# An antibody Fv against a Geodermatophilus MPN domain protein

## The starting interface

The starting design is an antibody Fv modelled against the MPN domain-containing protein of Geodermatophilus sp. LHW52908. All structures here are computed, and each mutation's effect on binding is a model's assessment of the interface, not a measurement.

Target sequence: MMMRPRQLQLPQSVLSHVVQHAERQGAGEVVGLLGGNEEGGRLVARCAVPLTNLAKGRVFIADPYEQFVGIQRLKRRGLELVGIYHSHPGGTPILSPADRVFAMDWNCVHLVVASQEVGRRLWRTGAWLTDSGALHPISVEVMADR

Starting design: VH: DVQLQESGPGLVKPSQSLSLTCSVTGYSIRSFNAWNWIRQFPGNKLEWMGYIVYDDYTEYNPSLKNRVSITRDTSKNQFFLKLNSVTAEDTARYYCTRIGISSEYWGQGTLVTVSA VL: DIVMTQSQKFMSTSVGDRVSITCKASQNIQEFLAWYQQKPGQSPKLLIYSADFRNTGVPDRFTGSGSGTDFTLTINNMKSEDLADYFCQQMSGGRTTFGAGTKLELK

In silico complex, binder last:
């Protein structure tokens, strides 16, 4: 029996927060959490929670204490962890081989934001979700805020 | 449920290396969690020694001055502490811990005595 | 390195009292502070995280407060089972340090 593909609904304000986080870091990768809920078979982001990336270069290592605190704060707001985001400045919105190993260990959306050039404002998105032990690309719908 | 269990020698001679194993059951050590070593001295003072996270990234307490290393073996679901050049001042109860998505866990601790 | 100071090493108290245990950070750690309780022969237990958020199963008589550098753990209506060592822990900047602890004792 096949599971239905899921979609990530991403309000413009949430996407803008993610992109601003990525732009402030310049050439380094950023990482953060997406808080929200599942509604009608879709994953709806409601907020972004920036985390400190402890790594340098082309990988990310989220500060584990910030991650713990961030997840607990989402729960207090009645939100769930719906995803994790990271950035590929000067890259593509595609999971690297290392990103794919990481993504398989967590059951949430993996959002990648990428710019063609470091310091440029044009950002593209890609998203993946683990389903039935496999990692699947899912669509991202950027939508107006309510 | 997640369980952490420390094991290793309870007595180590000065100048030798202390080696401990944390065996984890009920959860994979590959996950987003931080896998820590924390020790408690006589007199109850707690000292964080370091952690390992995914991708084998480590952070260490600077006060341990490169004497400490933390490694893992994901095939055995274990992570390890090595502390070099020990002295009597390293006598403590050693805990392994997990800080994770929904909760934190501590082992029961193992007493290590450094004595001639 | 961030130093966490618990200036009260011992506190004498009675059942029913309101007890406040303080912790001071050597630099701004925002709200990245946890409190632990440790009873004899047991591992430390997380009580409070993010300065004022109670962990699951912690009675509401335990209250955390503060931000930045000055933090307080308050126990309202002290019970005999609350006699323990209490430690603060900072979780800022990818590393962590503990305070030296405060021991609650009966008068």
């Amino acid at each position: 029996m096949m599971m239905r593909p899921r979609q990530l609904q991403l309000p413009q304000s949430v996407l803008s927060h993610v992109v601003q986080h990525a732009e402030r870091q310049g050439a380094g990768e950023v990482v953060g959490l997406l808080g929200g809920n599942e509604e009608g078979g879709r994953l709806v982001a409601r907020c972004a929670v920036p985390l400190t990336n402890l790594a340098k270069g082309r990988v990310f290592i989220a500060d584990p204490y910030e991650q713990f605190v961030g997840i607990q704060r989402l729960k207090r707001r009645g939100l769930e962890l719906v995803g994790i985001y990271h950035s590929h400045p000067g890259g593509t919105p595609i999971l690297s081989p290392a990103d794919r190993v990481f993504a398989m260990d967590w059951n949430c959306v993996h959002l990648v934001v990428a710019s063609q050039e470091v310091g440029r404002r044009l950002w593209r998105t890609g998203a993946w979700l683990t389903d039935s032990g496999a990692l699947h690309p899912i669509s991202v719908e950027v939508m107006a805020d309510r | 449920d997640v369980q952490l269990q420390e094991s290793g020698p309870g007595l180590v001679k000065p100048s030798q290396s202390l080696s401990l194993t944390c065996s984890v059951t009920g959860y994979s050590i590959r996950s987003f969690n931080a896998w820590n070593w924390i020790r408690q001295f006589p007199g109850n003072k707690l000292e964080w020694m370091g952690y390992i996270v995914y991708d084998d990234y480590t952070e260490y307490n600077p006060s341990l001055k490169n004497r400490v290393s933390i490694t893992r073996d994901t095939s055995k679901n274990q992570f390890f502490l090595k502390l070099n050049s020990v002295t009597a001042e390293d006598t403590a109860r050693y805990y392994c811990t997990r800080i994770g998505i929904s909760s934190e866990y501590w082992g029961q601790g193992t007493l290590v005595t450094v004595s001639a | 390195d961030i130093v966490m100071t618990q200036s009260q090493k011992f506190m004498s108290t009675s059942v029913g009292d309101r007890v406040s245990i303080t912790c001071k950070a050597s630099q701004n750690i925002q709200e990245f502070l946890a409190w632990y309780q440790q009873k004899p022969g047991q591992s430390p237990k997380l009580l409070i995280y993010s300065a004022d958020f109670r962990n699951t199963g912690v009675p509401d008589r335990f209250t955390g407060s503060g931000s930045g550098t000055d933090f307080t753990l308050t126990i309202n209506n002290m019970k005999s089972e609350d006699l323990a060592d209490y430690f603060c822990q900072q979780m800022s900047g990818g590393r962590t340090t503990f305070g030296a602890g405060t021991k609650l004792e009966l008068k």

Numbering runs sequentially along each chain. H: and L: mark the binder's heavy and light chains, and unprefixed residues belong to the target.

Both chains close around the target helix running from P64 to R76, with Y65 held among H:Y51, H:I99, L:M91 and L:T96. CDR-H2 lies along the preceding loop at L54, F60 and I61, while H:F32 and H:Y54 reach a second helix at F102. Each round mutates the parent, the best design so far.

## CDR-H3 and the Y65 helix

In round 1, introducing H:R30K+H:I101N+L:F32R raises the predicted affinity, and the variant becomes the parent. H:K30 forms a salt bridge with D105, which the arginine only grazed. H:N101 trades hydrophobic contact with I71 and W106 for a hydrogen bond to Q67. L:R32 gives up the phenylalanine's contact with V69 but pairs with E66. Matching these acidic residues plausibly helps, though no mutation is isolated.

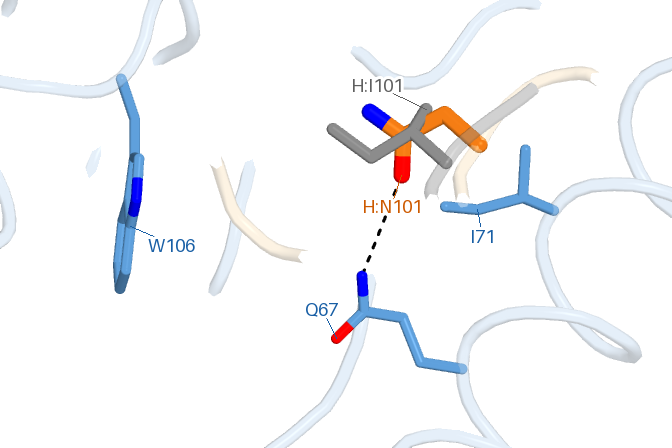
H:I101N near Q67, I71 and W106, with the old side chain gray, the new one orange and target residues blue. Each close-up shows one of several predicted models, with close polar atoms joined by dashes; a bond that most other predictions lack is treated as absent in the text.

In round 2, the binder with H:G100F should bind more avidly than the parent, and it is carried forward. The glycine merely brushed F68, whereas the new ring lies against P64 and Y65. L:R32 and L:S50 also gain contact with Y65, while the H:N101 bond to Q67 is lost. The ring probably fills space that glycine left empty.

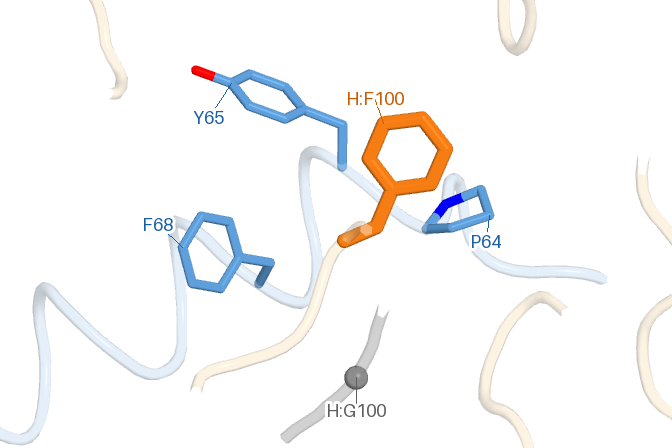
H:G100F with P64, Y65 and F68, the old binder overlaid on the new pose.

## The heavy-chain loops from L54 to F102

In round 3, the H:F32Y+H:Y54H+L:E31D variant shows poorer predicted binding and is set aside. H:Y32 gains a hydrogen bond to the A62 backbone but leaves I84 and W106. H:H54 keeps the bond to the F60 backbone, yet of the tyrosine's hydrophobic partners (F60, I61, F102 and W106) it retains only F102. L:D31 stays marginal, and the H:K30 salt bridge disappears. Reduced hydrophobic coverage may account for the drop.

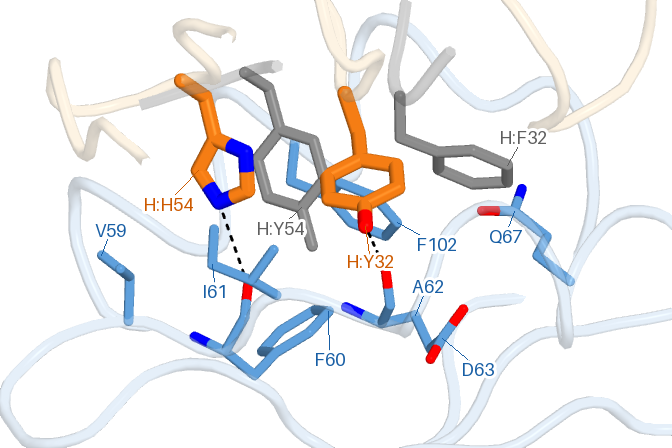
H:F32Y and H:Y54H beside target residues V59 to D63, Q67 and F102.

In round 4, H:A34S+H:Y57F+L:F53W produces roughly equivalent modelled binding, so the parent stays. H:S34 meets P64 as alanine did. Lacking the hydroxyl, H:F57 loses the hydrogen bond to the L54 backbone but still touches L54 and I61. L:W53 spreads beyond R76 to V69, Q72 and R73, while L:Y49 and L:S50 lose hydrogen bonds. These changes may cancel, or each may matter little.

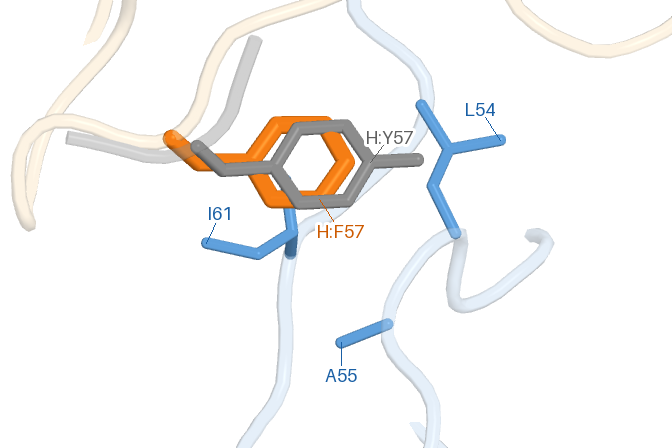
H:Y57F next to L54, A55 and I61.

In round 5, the binder with H:F100V is a much weaker predicted hit than the parent and is dropped. Valine only skims F68, leaving the ring's contacts with P64 and Y65 behind. L:R32 and L:S50 also let go of Y65, although H:I99 and L:T96 now touch it. Together with round 2, this suggests that the site needs a ring's reach as well as hydrophobicity.

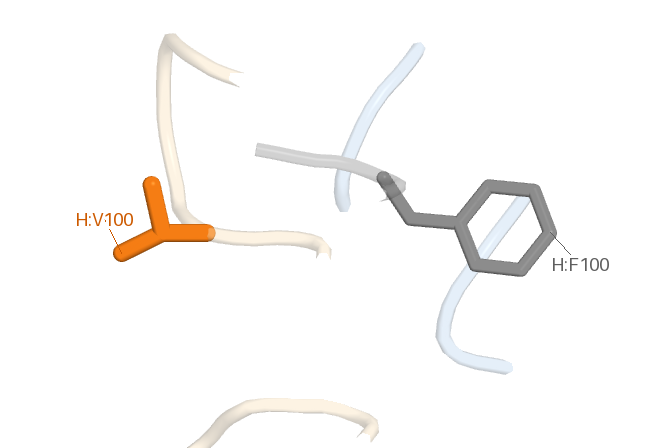
H:F100V, with the old binder overlaid on the new pose and no target residue near enough to draw.

Round 6 tests mutant H:Y54W+H:D55T+L:M91P; computed binding is sharply diminished, and the parent stands. H:W54 keeps F60 and F102 but loses I61, W106 and the backbone hydrogen bond. H:T55 has only slight contact with F102, which the aspartate rested against. L:P91 still meets Y65, though proline could constrain CDR-L3. Any of the three may contribute.

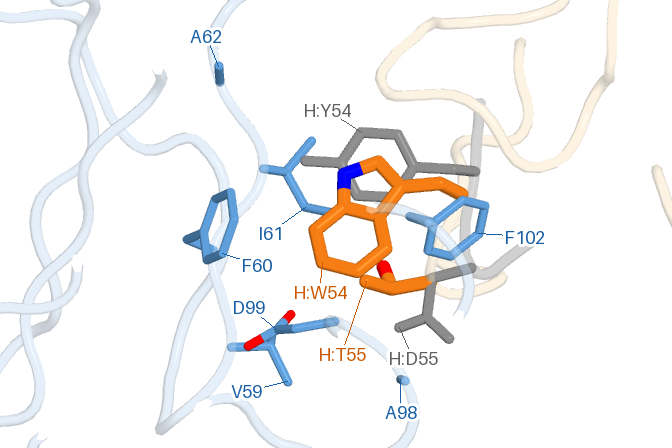
H:Y54W and H:D55T among V59 to A62, A98, D99 and F102.

In round 7, introducing H:V53Y+H:S102T+L:F53I leaves the predicted affinity about the same, and the parent is kept. H:Y53 extends from I61 to A62 and P64 and hydrogen-bonds to the A62 backbone. H:T102 settles against F68 and Q72, which serine scarcely reached. L:I53 keeps R76, while L:Y49 loses its bond to that arginine. The contacts do not explain why the added packing brings no gain.

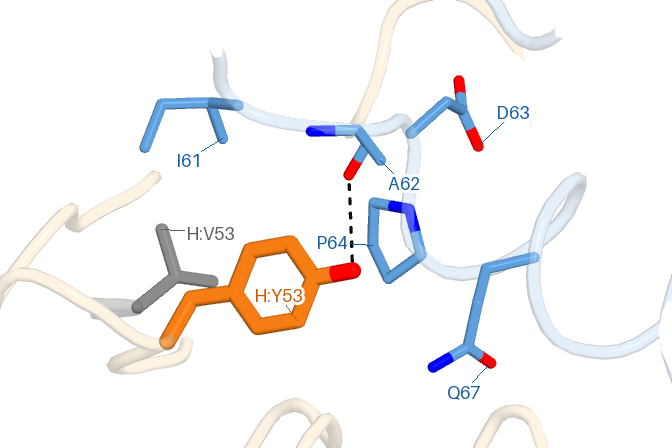
H:V53Y alongside I61 to P64 and Q67.

In round 8, the binder with H:F32Y+H:V53A+H:F100T should bind far less avidly than the parent, and it is discarded. In the parent, H:F32 touches Q67, I84 and W106, H:V53 touches I61, and H:F100 covers P64 and Y65. The variant cannot be placed reliably, so its contacts are unknown. Round 5 makes the missing ring at H:100 a reasonable suspect.

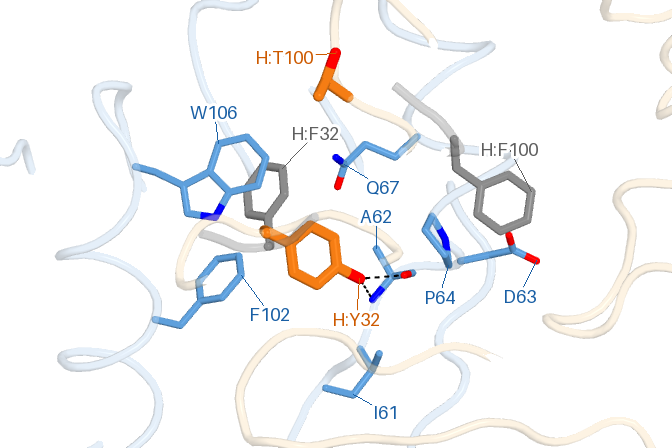
H:F32Y and H:F100T, drawn with I61 to P64, Q67, F102 and W106.

## The light chain at E66

In round 9, the H:Y54N+L:R32N+L:Y49F variant shows much poorer predicted binding and is not kept. H:N54 retains only F102. Short, neutral L:N32 loses both the E66 salt bridge and Y65, making no lasting contact. L:F49 still lies against F68 and Q72 but cannot hydrogen-bond to R76. With losses on both chains, the cost cannot be assigned to one.

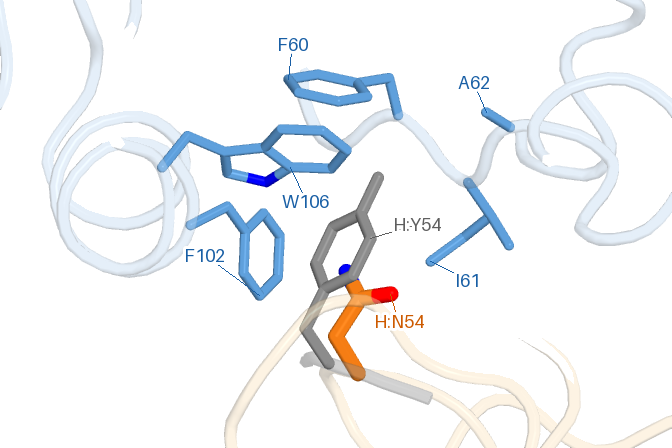
H:Y54N with F60, I61, A62, F102 and W106.

In round 10, L:R32L+L:F53I+L:G93Q produces far looser modelled binding than the parent, which remains in place. Leucine cannot pair with E66 and only brushes it and V69. L:I53 keeps R76, and position L:93 remains peripheral to L54 and D63. Elsewhere, H:Y54 loses its packing against F60, and L:S50 a bond to Y65. Since L:F53I also appeared in the neutral round 7, losing the arginine is the likeliest cause, though L:G93Q is untested alone.

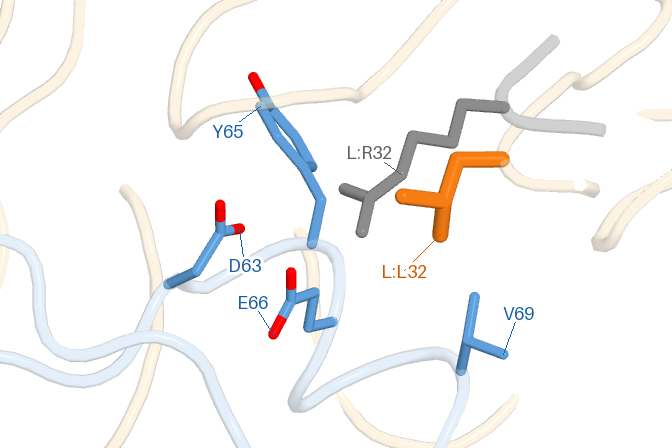
L:R32L near D63, Y65, E66 and V69.

## CDR-H2 around I61

In round 11, the binder with H:Y57H is a comparable predicted hit to the parent and does not replace it. Histidine keeps I61 but gives up L54 and A55, including the backbone hydrogen bond. Other contacts shift both ways: H:Y54 gains A98, for example, while H:K30 loses its salt bridge. As in round 4, the bond to L54 appears dispensable.

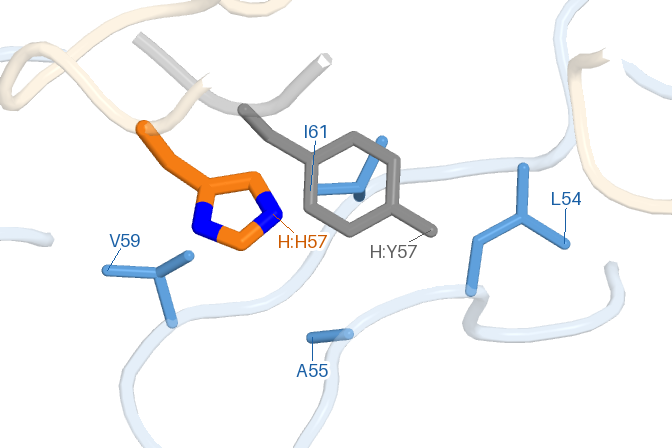
H:Y57H beside L54, A55, V59 and I61.

Round 12 tests mutant H:D55Y+H:I99L+L:F53P; computed binding is enhanced, and this becomes the parent. Where aspartate touched only F102, H:Y55 also reaches V59, I61, A98 and D99, hydrogen-bonding to both the side chain and backbone of D99. Position H:99 has no persistent contact before or after, and L:P53 keeps R76. H:Y54 loses its bond to F60, and L:Y49 its bond to R76. The new tyrosine probably drives the gain by covering hydrophobic surface and removing a negative charge near D99, but it is not tested alone.

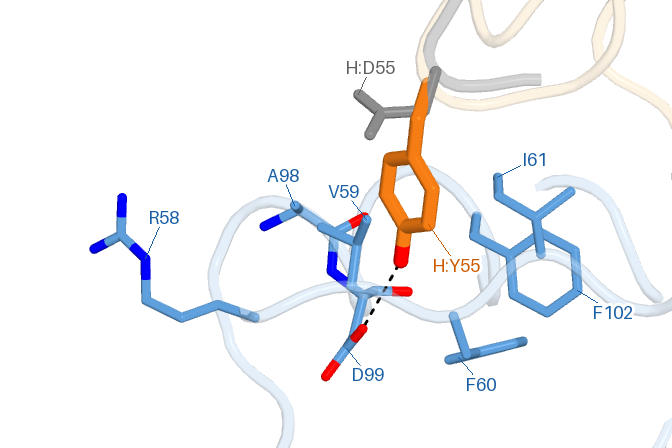
H:D55Y among R58 to I61, A98, D99 and F102.

In round 13, introducing H:Y54H lowers the predicted affinity, so the parent is retained. The parent's tyrosine lies against F60, I61 and F102 and now hydrogen-bonds to the A62 backbone. Histidine bonds to the F60 backbone instead and keeps I61 and F102, but loses the packing against F60. The smaller, more polar ring seems to fit this patch less well, consistent with round 3.

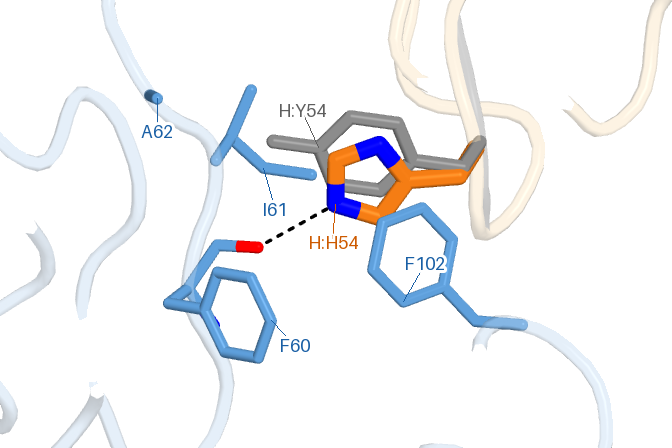
H:Y54H with F60, I61, A62 and F102.

In round 14, the binder with H:Y54H+H:F100T+H:N101L should bind less avidly than the parent and is set aside. H:H54 behaves as in round 13. H:T100 touches Q67 in place of P64 and Y65, and H:L101 reaches I71 where asparagine only grazed F68. The drop is milder than in the earlier rounds that removed H:F100. The new leucine or the changed parent may cushion it, but the contacts do not settle this.

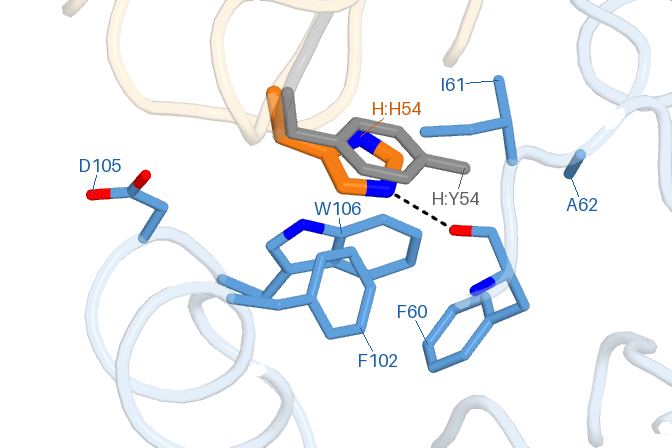
H:Y54H with F60 to A62, F102, D105 and W106.

## The complete interface

The best design comes from round 12 and carries H:R30K+H:D55Y+H:I99L+H:G100F+H:I101N+L:F32R+L:F53P. It is predicted to bind far better than the start, with a confidently modelled interface.

Final design: VH: DVQLQESGPGLVKPSQSLSLTCSVTGYSIKSFNAWNWIRQFPGNKLEWMGYIVYYDYTEYNPSLKNRVSITRDTSKNQFFLKLNSVTAEDTARYYCTRLFNSSEYWGQGTLVTVSA VL: DIVMTQSQKFMSTSVGDRVSITCKASQNIQERLAWYQQKPGQSPKLLIYSADPRNTGVPDRFTGSGSGTDFTLTINNMKSEDLADYFCQQMSGGRTTFGAGTKLELK

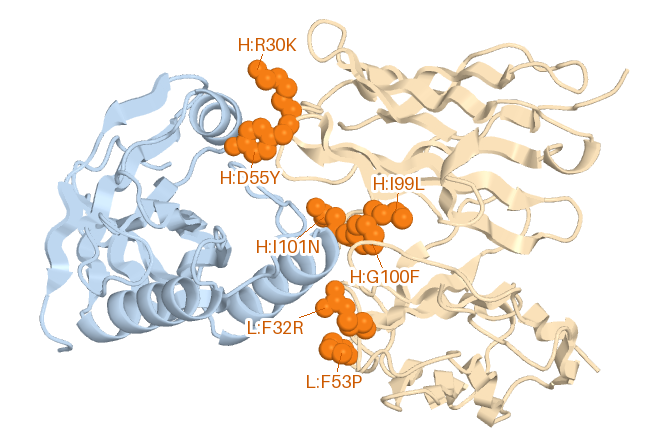
The final complex, with the target pale blue, the binder pale orange and side chains that differ from the start as orange spheres.

## What the target wants

The predictions favor aromatic rings on two surfaces. P64 and Y65 call for phenylalanine at H:100, where glycine and valine each fare worse. The patch from V59 to I61 and across to F102 suits tyrosine at H:54 and probably at H:55, whose hydroxyl can also engage D99.

They also favor positive charge opposite the acidic residues. Arginine at L:32 pairs with D63 and E66 in the final model, and lysine at H:30 pairs with D105, though less consistently. Neither is tested alone. H:F32 against Q67, F102 and W106, and L:L46 and L:Y49 against F68, provide further contact.

H:57 and L:53 appear tolerant, and extra bulk at H:53 shows no clear benefit. The predictions argue against small side chains at H:100 and histidine at H:54. On the evidence of combined mutations, they also disfavor tryptophan or asparagine at H:54 and neutral replacements for L:R32.